# Substitutions in a minibinder against a bacterial alpha/beta hydrolase

The target was an alpha/beta hydrolase from Betaproteobacteria.

Target sequence: MSRPDALTALRGGSALMVLLPGALMKPQHMVDAGMFDAVEQRHLDLDLMAVDLQALGGCNRQALQVLRDDVLAPERARYAQIWLAGISRGGQLALSCLAEETAPVDGVCLLAPYPGSRLTINAIRRAGGLDTWVPDATELEDPEFRLWRWLKQPVLEMPLFVGYGAQDRFADSMHTLIERLPMAQRVEVEGGHDWAAWMPLWSQFLDVGHFGRQS

Starting binder: MIIIILSSEDYREFYDRLEKAAEYAKENGADKKTYRALVKIFDVVEIVYYSDDPDAKYYTVEF

The predicted pose of the binder on its target:
Amino acid sequence: MSRPDALTALRGGSALMVLLPGALMKPQHMVDAGMFDAVEQRHLDLDLMAVDLQALGGCNRQALQVLRDDVLAPERARYAQIWLAGISRGGQLALSCLAEETAPVDGVCLLAPYPGSRLTINAIRRAGGLDTWVPDATELEDPEFRLWRWLKQPVLEMPLFVGYGAQDRFADSMHTLIERLPMAQRVEVEGGHDWAAWMPLWSQFLDVGHFGRQS
Amino acid sequence: MIIIILSSEDYREFYDRLEKAAEYAKENGADKKTYRALVKIFDVVEIVYYSDDPDAKYYTVEF
Repeated sequence: MSRPDALTALRGGSALMVLLPGALMKPQHMVDAGMFDAVEQRHLDLDLMAVDLQALGGCNRQALQVLRDDVLAPERARYAQIWLAGISRGGQLALSCLAEETAPVDGVCLLAPYPGSRLTINAIRRAGGLDTWVPDATELEDPEFRLWRWLKQPVLEMPLFVGYGAQDRFADSMHTLIERLPMAQRVEVEGGHDWAAWMPLWSQFLDVGHFGRQS
Repeated sequence: MIIIILSSEDYREFYDRLEKAAEYAKENGADKKTYRALVKIFDVVEIVYYSDDPDAKYYTVEF
């Protein structure tokens, strides 16, 4: 059995960042946008692994299992720290990983995280909002609804960065999710739901100081 | 395999209408299999809607 396709920058770093693309985004798009170069230019003690775990539909149960068992678990013995970074639907997948397991990684970076289907958000709103909503058994079969259940009282044991563009066309729905993460370092930049916002956000995240430097 | 080709404006209207149809079906007691079929279609359409190309004139979706 082989691991999902990955694009790597392995420089002997003590930490690994697993990058999760958004819908219809390939790992090569992250390289082309400059995410890998930004780490190299900063001389960070950080290896990169961009993994395409996209699935049709919402948060995929199989994508979570593959991320945990086939991507994260094999790397545990090789790195002192493992981080997740996700863009849009990749950000949702990273959050779902946090919702399903206590401390699955050492830190998380979310760029414009996808909040979930309008159908999911509408179901919660019809129940009177997140605090009032009690998911039924059918809803709990869906990782997306389980993520929103976790957002009722999220517990985090690691750093969380959340960034988004001020003119993101999905900002309103994204804010519903982000407001439930008060412990997160929250950053807003100019830009929409595209690389013009995501690269400045990535740069700000890299400059926070979570990673050492290589010489 | 089903391929849907729409302009970005038509696609956003289709997405909005499909959302309303799914909500109507749920509110009016559609059986579980019928509702799940609508949700599967909506999920595929929604994935394309959240792509990073807001100006694309065409979306192709594979079921």

All structures and outcomes here are computed predictions, not measurements.

## 1. Positions 23, 42 and 46

The first mutant changed E to T at position 23, F to Y at 42 and E to W at 46, and was predicted to bind far worse than the starting design, which remained the reference. It could not be placed reliably on the target.

In the binder's first helix, E23 had made a hydrogen bond to target N122 and a salt bridge to target R126. In the second, F42 had rested on target L119, while E46 had hydrogen-bonded to the target's Y114, S117 and R118 backbone. Tryptophan cannot accept hydrogen bonds as a carboxylate does, one plausible cause of the loss.

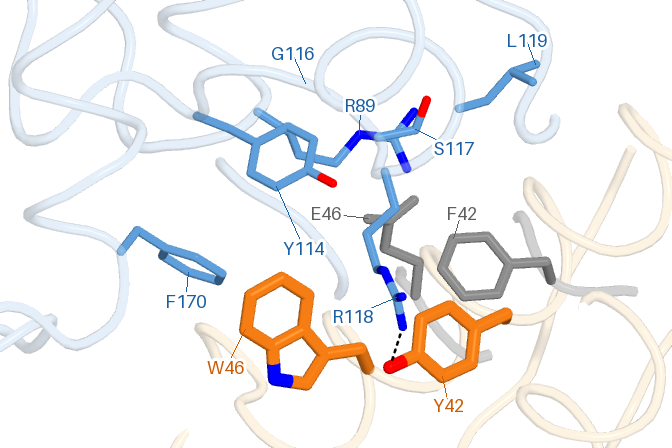
E to W at position 46 and F to Y at 42, with old side chains gray, new ones orange, and target residues including Y114, S117, R118 and L119 blue. In every panel, a dashed line is a polar contact in that particular model; the discussion ignores those that don't recur across predictions.

## 2. Positions 17 and 50

With R to S at position 17 and Y to W at 50, predicted binding was much weaker, and no dependable pose emerged. Binder R17 had made no steady contact, whereas Y50, in the second helix, had lain against target Y114 and F170. The larger ring may have fitted poorly in this setting, although an indirect effect of the serine could not be excluded.

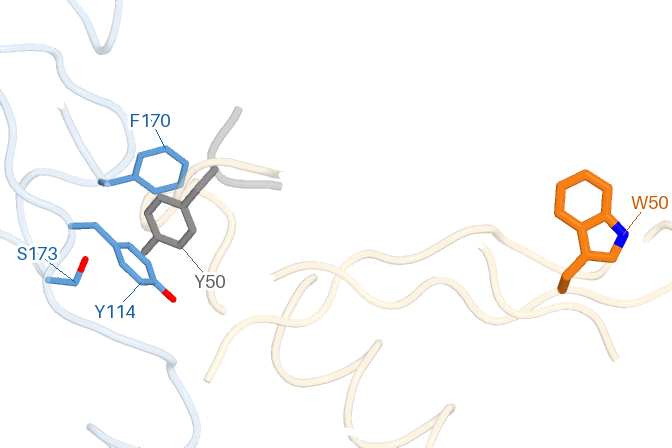
Y to W at position 50, overlaid on the reference pose beside target Y114, F170 and S173.

## 3. Positions 15, 42 and 51

Changing Y to M at position 15, F to V at 42 and S to M at 51 reduced predicted binding and left the binder's placement uncertain. Two aromatic rings were removed, Y15 from against target R118 and F42 from against target L119. Meanwhile, a long side chain replaced the small S51 beside target L24. Lost packing, crowding or both could have been responsible.

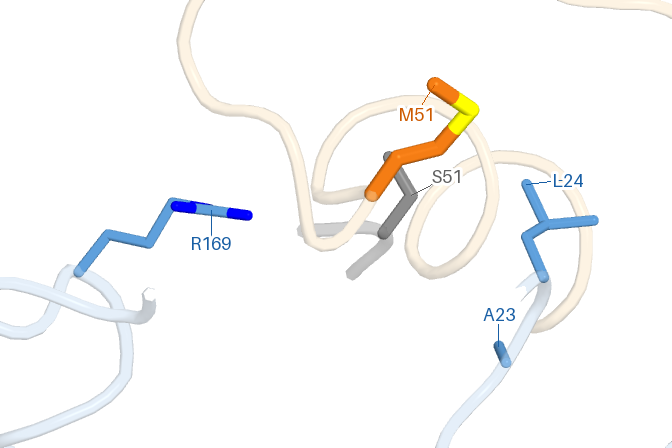
S to M at position 51, near target A23, L24 and R169.

## 4. Positions 27 and 48

Substituting E to G at position 27 and V to K at 48 left predicted binding essentially unchanged. The old residues had only grazed target R126 and L24, respectively, and the new ones made no lasting contact, suggesting that both positions were peripheral. A salt bridge appeared between binder K32 and target E141 without a net benefit, and the mutant was not kept.

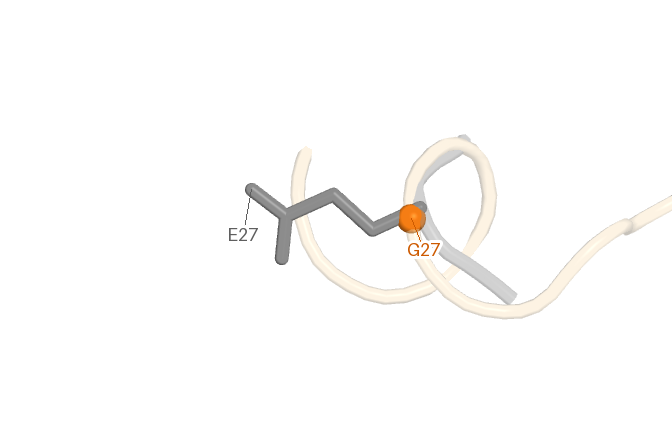
E to G at position 27, with the old binder overlaid on the new pose and no target residue near enough to draw.

## 5. Positions 42 and 51

After F to H at position 42 and S to A at 51, the modelled interface improved, and this mutant became the reference. H42 kept a flat ring against target L119. A51 still touched target L24 but lacked the backbone hydrogen bond to target R169. Alanine favors helices and may have suited this nonpolar neighbor.

Elsewhere, binder K26 gained a salt bridge to target D136 and contact with target E139, and binder K32 met target E141. In exchange, binder E46 lost its hydrogen bond to target S117, and binder Y49 and Y50 stopped packing against target F170 and Y114, respectively. Neither substitution could be credited alone.

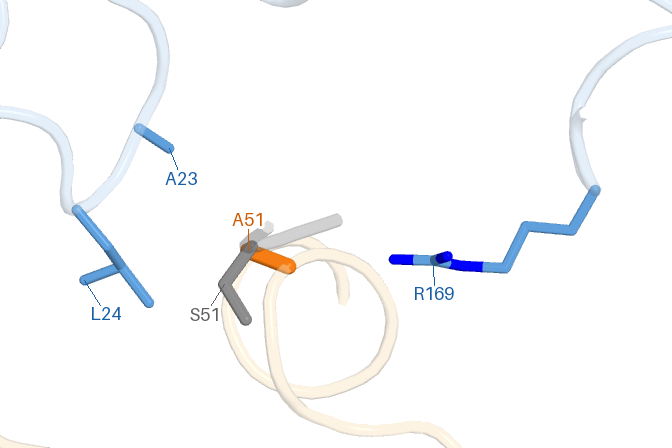
S to A at position 51, near target A23, L24 and R169.

## 6. Positions 19 and 43

The mutant with E to K at position 19 and D to N at 43 was far inferior by the score and had no trustworthy pose. In the reference, binder E19 had paired with target R118 and hydrogen-bonded to target N122, while binder D43 had paired with target R89. Reversing one charge and neutralizing the other probably cost both salt bridges and added repulsion.

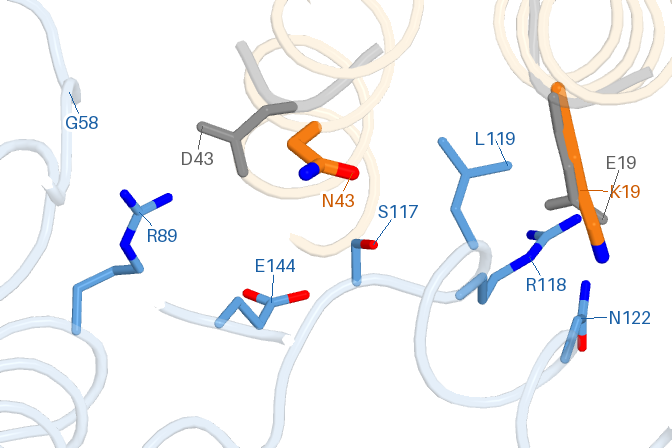
E to K at position 19 and D to N at 43, overlaid on the reference pose near target R89, R118 and N122.

## 7. Positions 36 and 50

Combining R to F at position 36 with Y to W at 50 made the modelled interface deteriorate sharply, and no convincing arrangement was found. Binder R36, although near the like-charged target R61, had formed a salt bridge with target E141, which phenylalanine cannot do. Binder Y50 had touched target F170 and made a backbone hydrogen bond to target R169. Disturbing two separate parts of the second helix may have been too much.

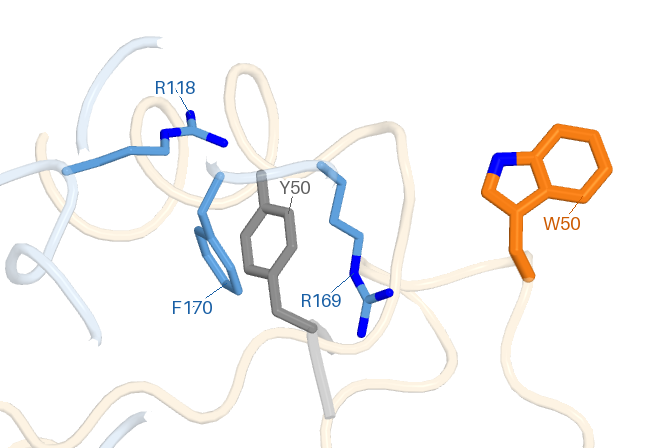
Y to W at position 50, overlaid on the reference pose near target R118, R169 and F170.

## 8. Positions 32, 36 and 51

The substitutions K to R at position 32, R to N at 36 and A to D at 51 weakened predicted binding. D51 gained hydrogen bonds to the target's S88 and A23 backbone. However, binder K32 and R36 had both formed salt bridges with target E141, and neither replacement did, even though R32 remained positive. Binder K26 also lost its bridge to target D136. The new hydrogen bonds apparently did not repay these losses, or the cost of placing a charge against target L24.

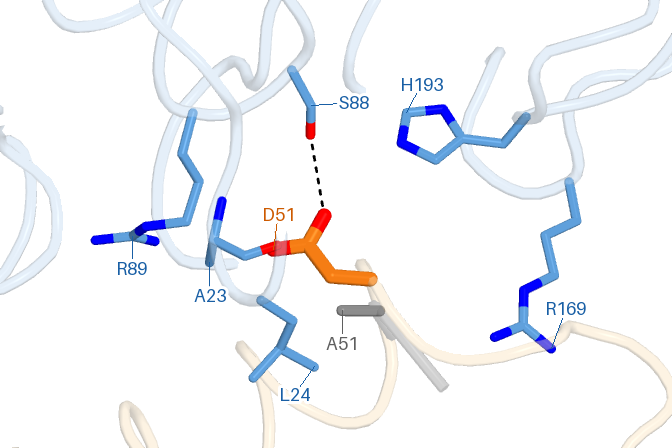
A to D at position 51, with target residues including A23, L24 and S88.

## 9. Positions 19 and 46

With E to R at position 19 and E to G at 46, predicted binding was greatly reduced, and the pose was unresolved. Arginine put a positive charge where the binder had paired with target R118. Glycine removed the carboxylate that had bonded to the target's Y114 and R118 backbone, and may also have loosened the helix. Together with mutants 1 and 6, this suggested that the two glutamates mattered, though neither was changed alone.

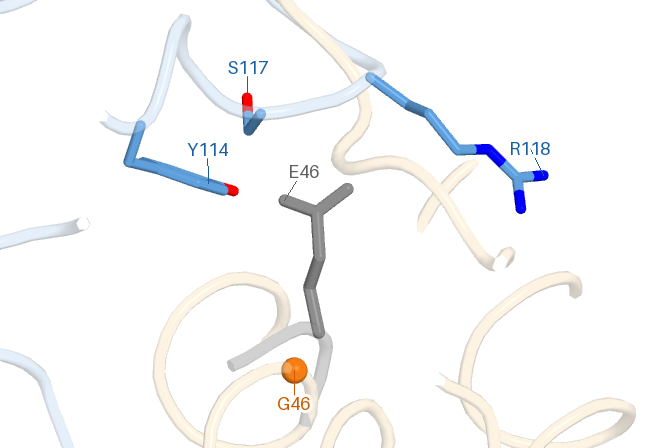
E to G at position 46, overlaid on the reference pose beside target Y114, S117 and R118.

## 10. Positions 22, 23 and 48

A mutant carrying A to N at position 22, E to Q at 23 and V to Y at 48 was predicted to bind much worse and could not be positioned with confidence. Binder A22 had sat against target L119, where a larger, polar residue might fit badly. Glutamine could still hydrogen-bond, but lacked the charge for a salt bridge to target R126. Binder V48 had merely brushed target L24, so the tyrosine's role was unclear.

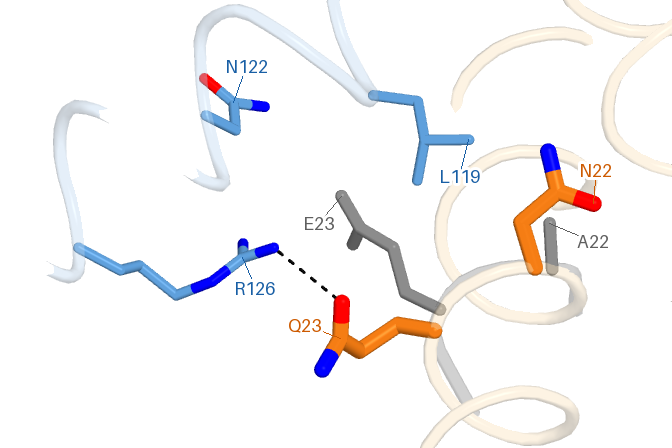
E to Q at position 23 and A to N at 22, near target L119, N122 and R126.

## 11. Positions 15 and 52

Changing Y to F at position 15 and D to T at 52 strengthened predicted binding, and both substitutions were carried forward. F15 lay against target R118 as the tyrosine had, so the hydroxyl seemed dispensable. In the loop after the second helix, D52 had skimmed target L24 and R169, whereas T52 made no steady contact. Binder I47 gained packing against target L24, but these small differences did not clearly explain the improvement.

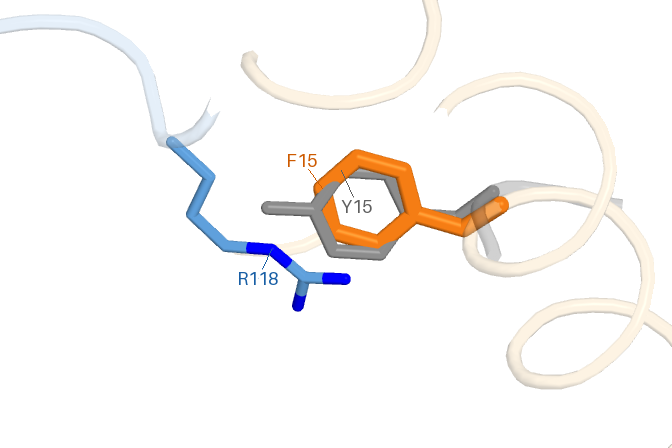
Y to F at position 15, beside target R118.

## 12. Positions 15, 42 and 50

With F to L at position 15, H to F at 42 and Y to W at 50, the modelled interface deteriorated. The binder shifted, and L15 made a backbone hydrogen bond to target R118 in place of the ring's packing. F42 touched target R118 as well as L119, while W50 only reproduced the tyrosine's contacts.

The binder's loop gained backbone hydrogen bonds to target R169, but its E23 let go of target L119 and N122, and its A51 left target L24. The shift seemed to cost more than it returned.

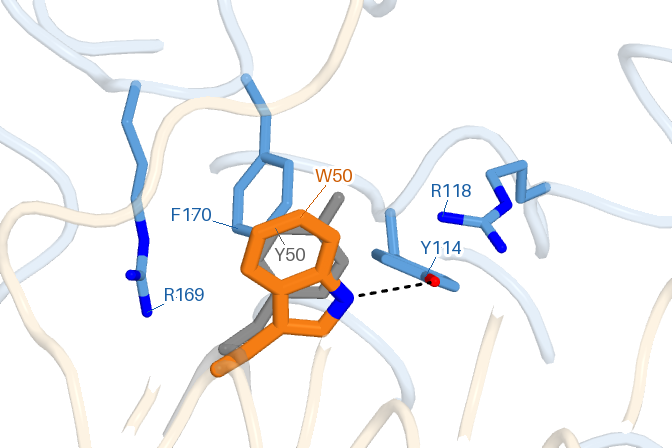
Y to W at position 50, near target Y114, R118, R169 and F170.

## 13. Positions 31, 47 and 50

The mutant with D to P at position 31, I to M at 47 and Y to W at 50 was superior by the score and became the reference. W50 now nestled among target Y114, P115, F170 and H193, keeping its backbone hydrogen bond to target R169. One helical turn away, M47 retained contact with target A23 and R89 and exchanged target L24 for Y114. Binder Y49 gained contact with target F170, as did binder T52 and P54 with target R169. Position 31, in a loop, made no steady contact before or after.

Tryptophan at 50 had appeared in three inferior mutants, all with I47. Flexible methionine may have allowed the ring a fit that branched isoleucine did not, although the proline could also have contributed.

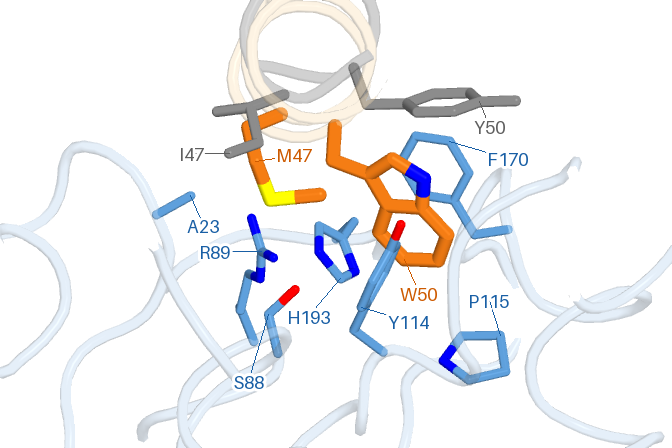
Y to W at position 50 and I to M at 47, with target residues including R89, Y114, P115, F170 and H193.

## 14. Positions 7, 49 and 53

Substituting S to P at position 7, Y to L at 49 and D to S at 53 improved predicted binding, giving a new reference. Y49 had leaned on target F170, whereas L49 made a backbone hydrogen bond to target R169. Positions 7 and 53 had no steady target contact in either design. Binder E19 gained contact with target L119, and binder Y35 lost contact with target T138. These exchanges offered no clear reason for the gain.

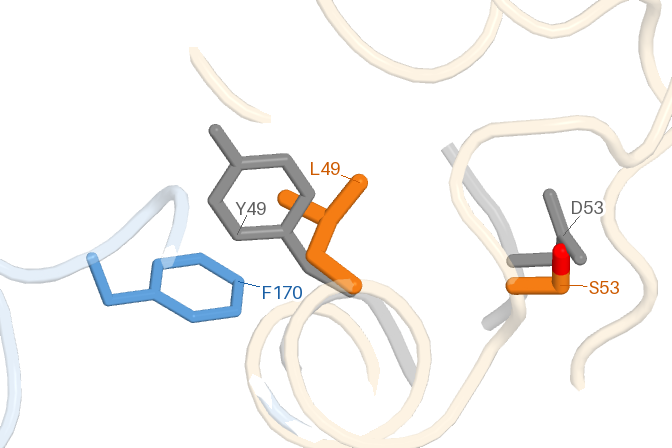
Y to L at position 49 and D to S at 53, with target F170.

## 15. Positions 15, 47 and 52

After F to M at position 15, M to W at 47 and T to D at 52, predicted binding was far weaker, with no reliable pose. Binder M47 had fitted among target A23, R89 and Y114, where a second tryptophan so near binder W50 may have been too bulky. The mutant also removed the ring facing target R118 and altered a residue whose backbone had bonded to target R169, so the cause remained uncertain.

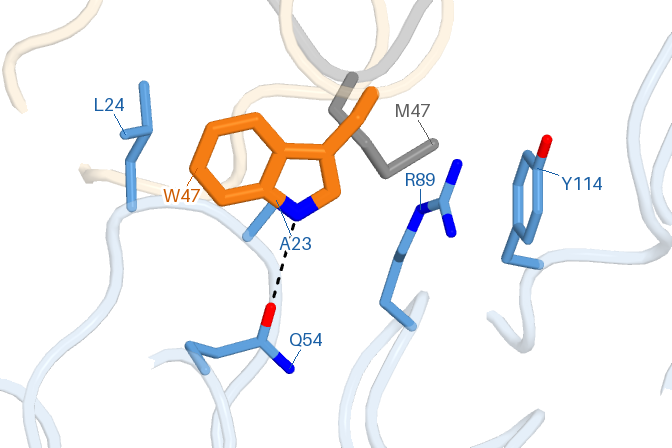
M to W at position 47, with target residues including A23, L24, R89 and Y114.

## The final design and what the predictions favored

Mutant 14 was the best overall and was predicted to bind far better than the starting design. It combined the substitutions of mutants 5, 11, 13 and 14.

Final binder: MIIIILPSEDYREFFDRLEKAAEYAKENGAPKKTYRALVKIHDVVEMVLWATSPDAKYYTVEF

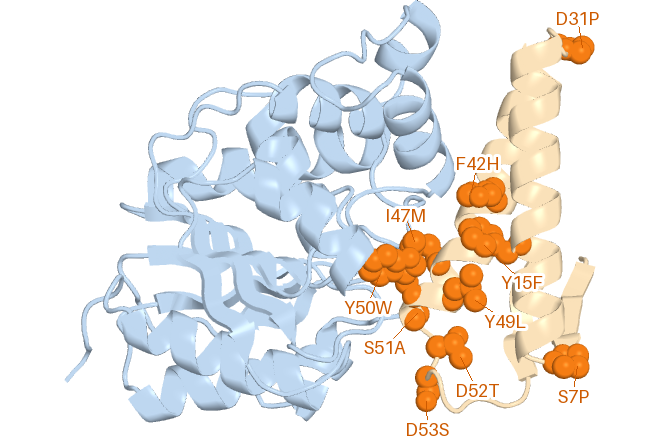
The final complex, with the target pale blue, the binder pale orange and side chains that differ from the start as orange spheres.

The predictions favored a binder that matched the target's charges. Acidic residues at binder positions 16 and 19 paired with target R118, at 23 with target R126, and at 43 with target R89. Glutamate at 46 accepted hydrogen bonds from the target's Y114 and R118 backbone. Basic residues at binder positions 26, 32 and 36 met target E139 and E141.

For packing, they favored phenylalanine at 15 against target R118, and binder A22, V39 and H42 around target L119. A small alanine at 51 suited target L24. Tryptophan at 50 reached the target's Y114, P115, F170 and H193, but was favored only alongside binder M47 and P31. Nearby, the binder's backbone at 49, 50 and 52 held target R169.

Because substitutions always came in groups, the cautions are inferences. The predictions argued against positive charge at binder position 19, removing the acids at 23, 43 or 46, giving up the salt bridges to target E141, and adding bulk at binder positions 22, 47 or 51.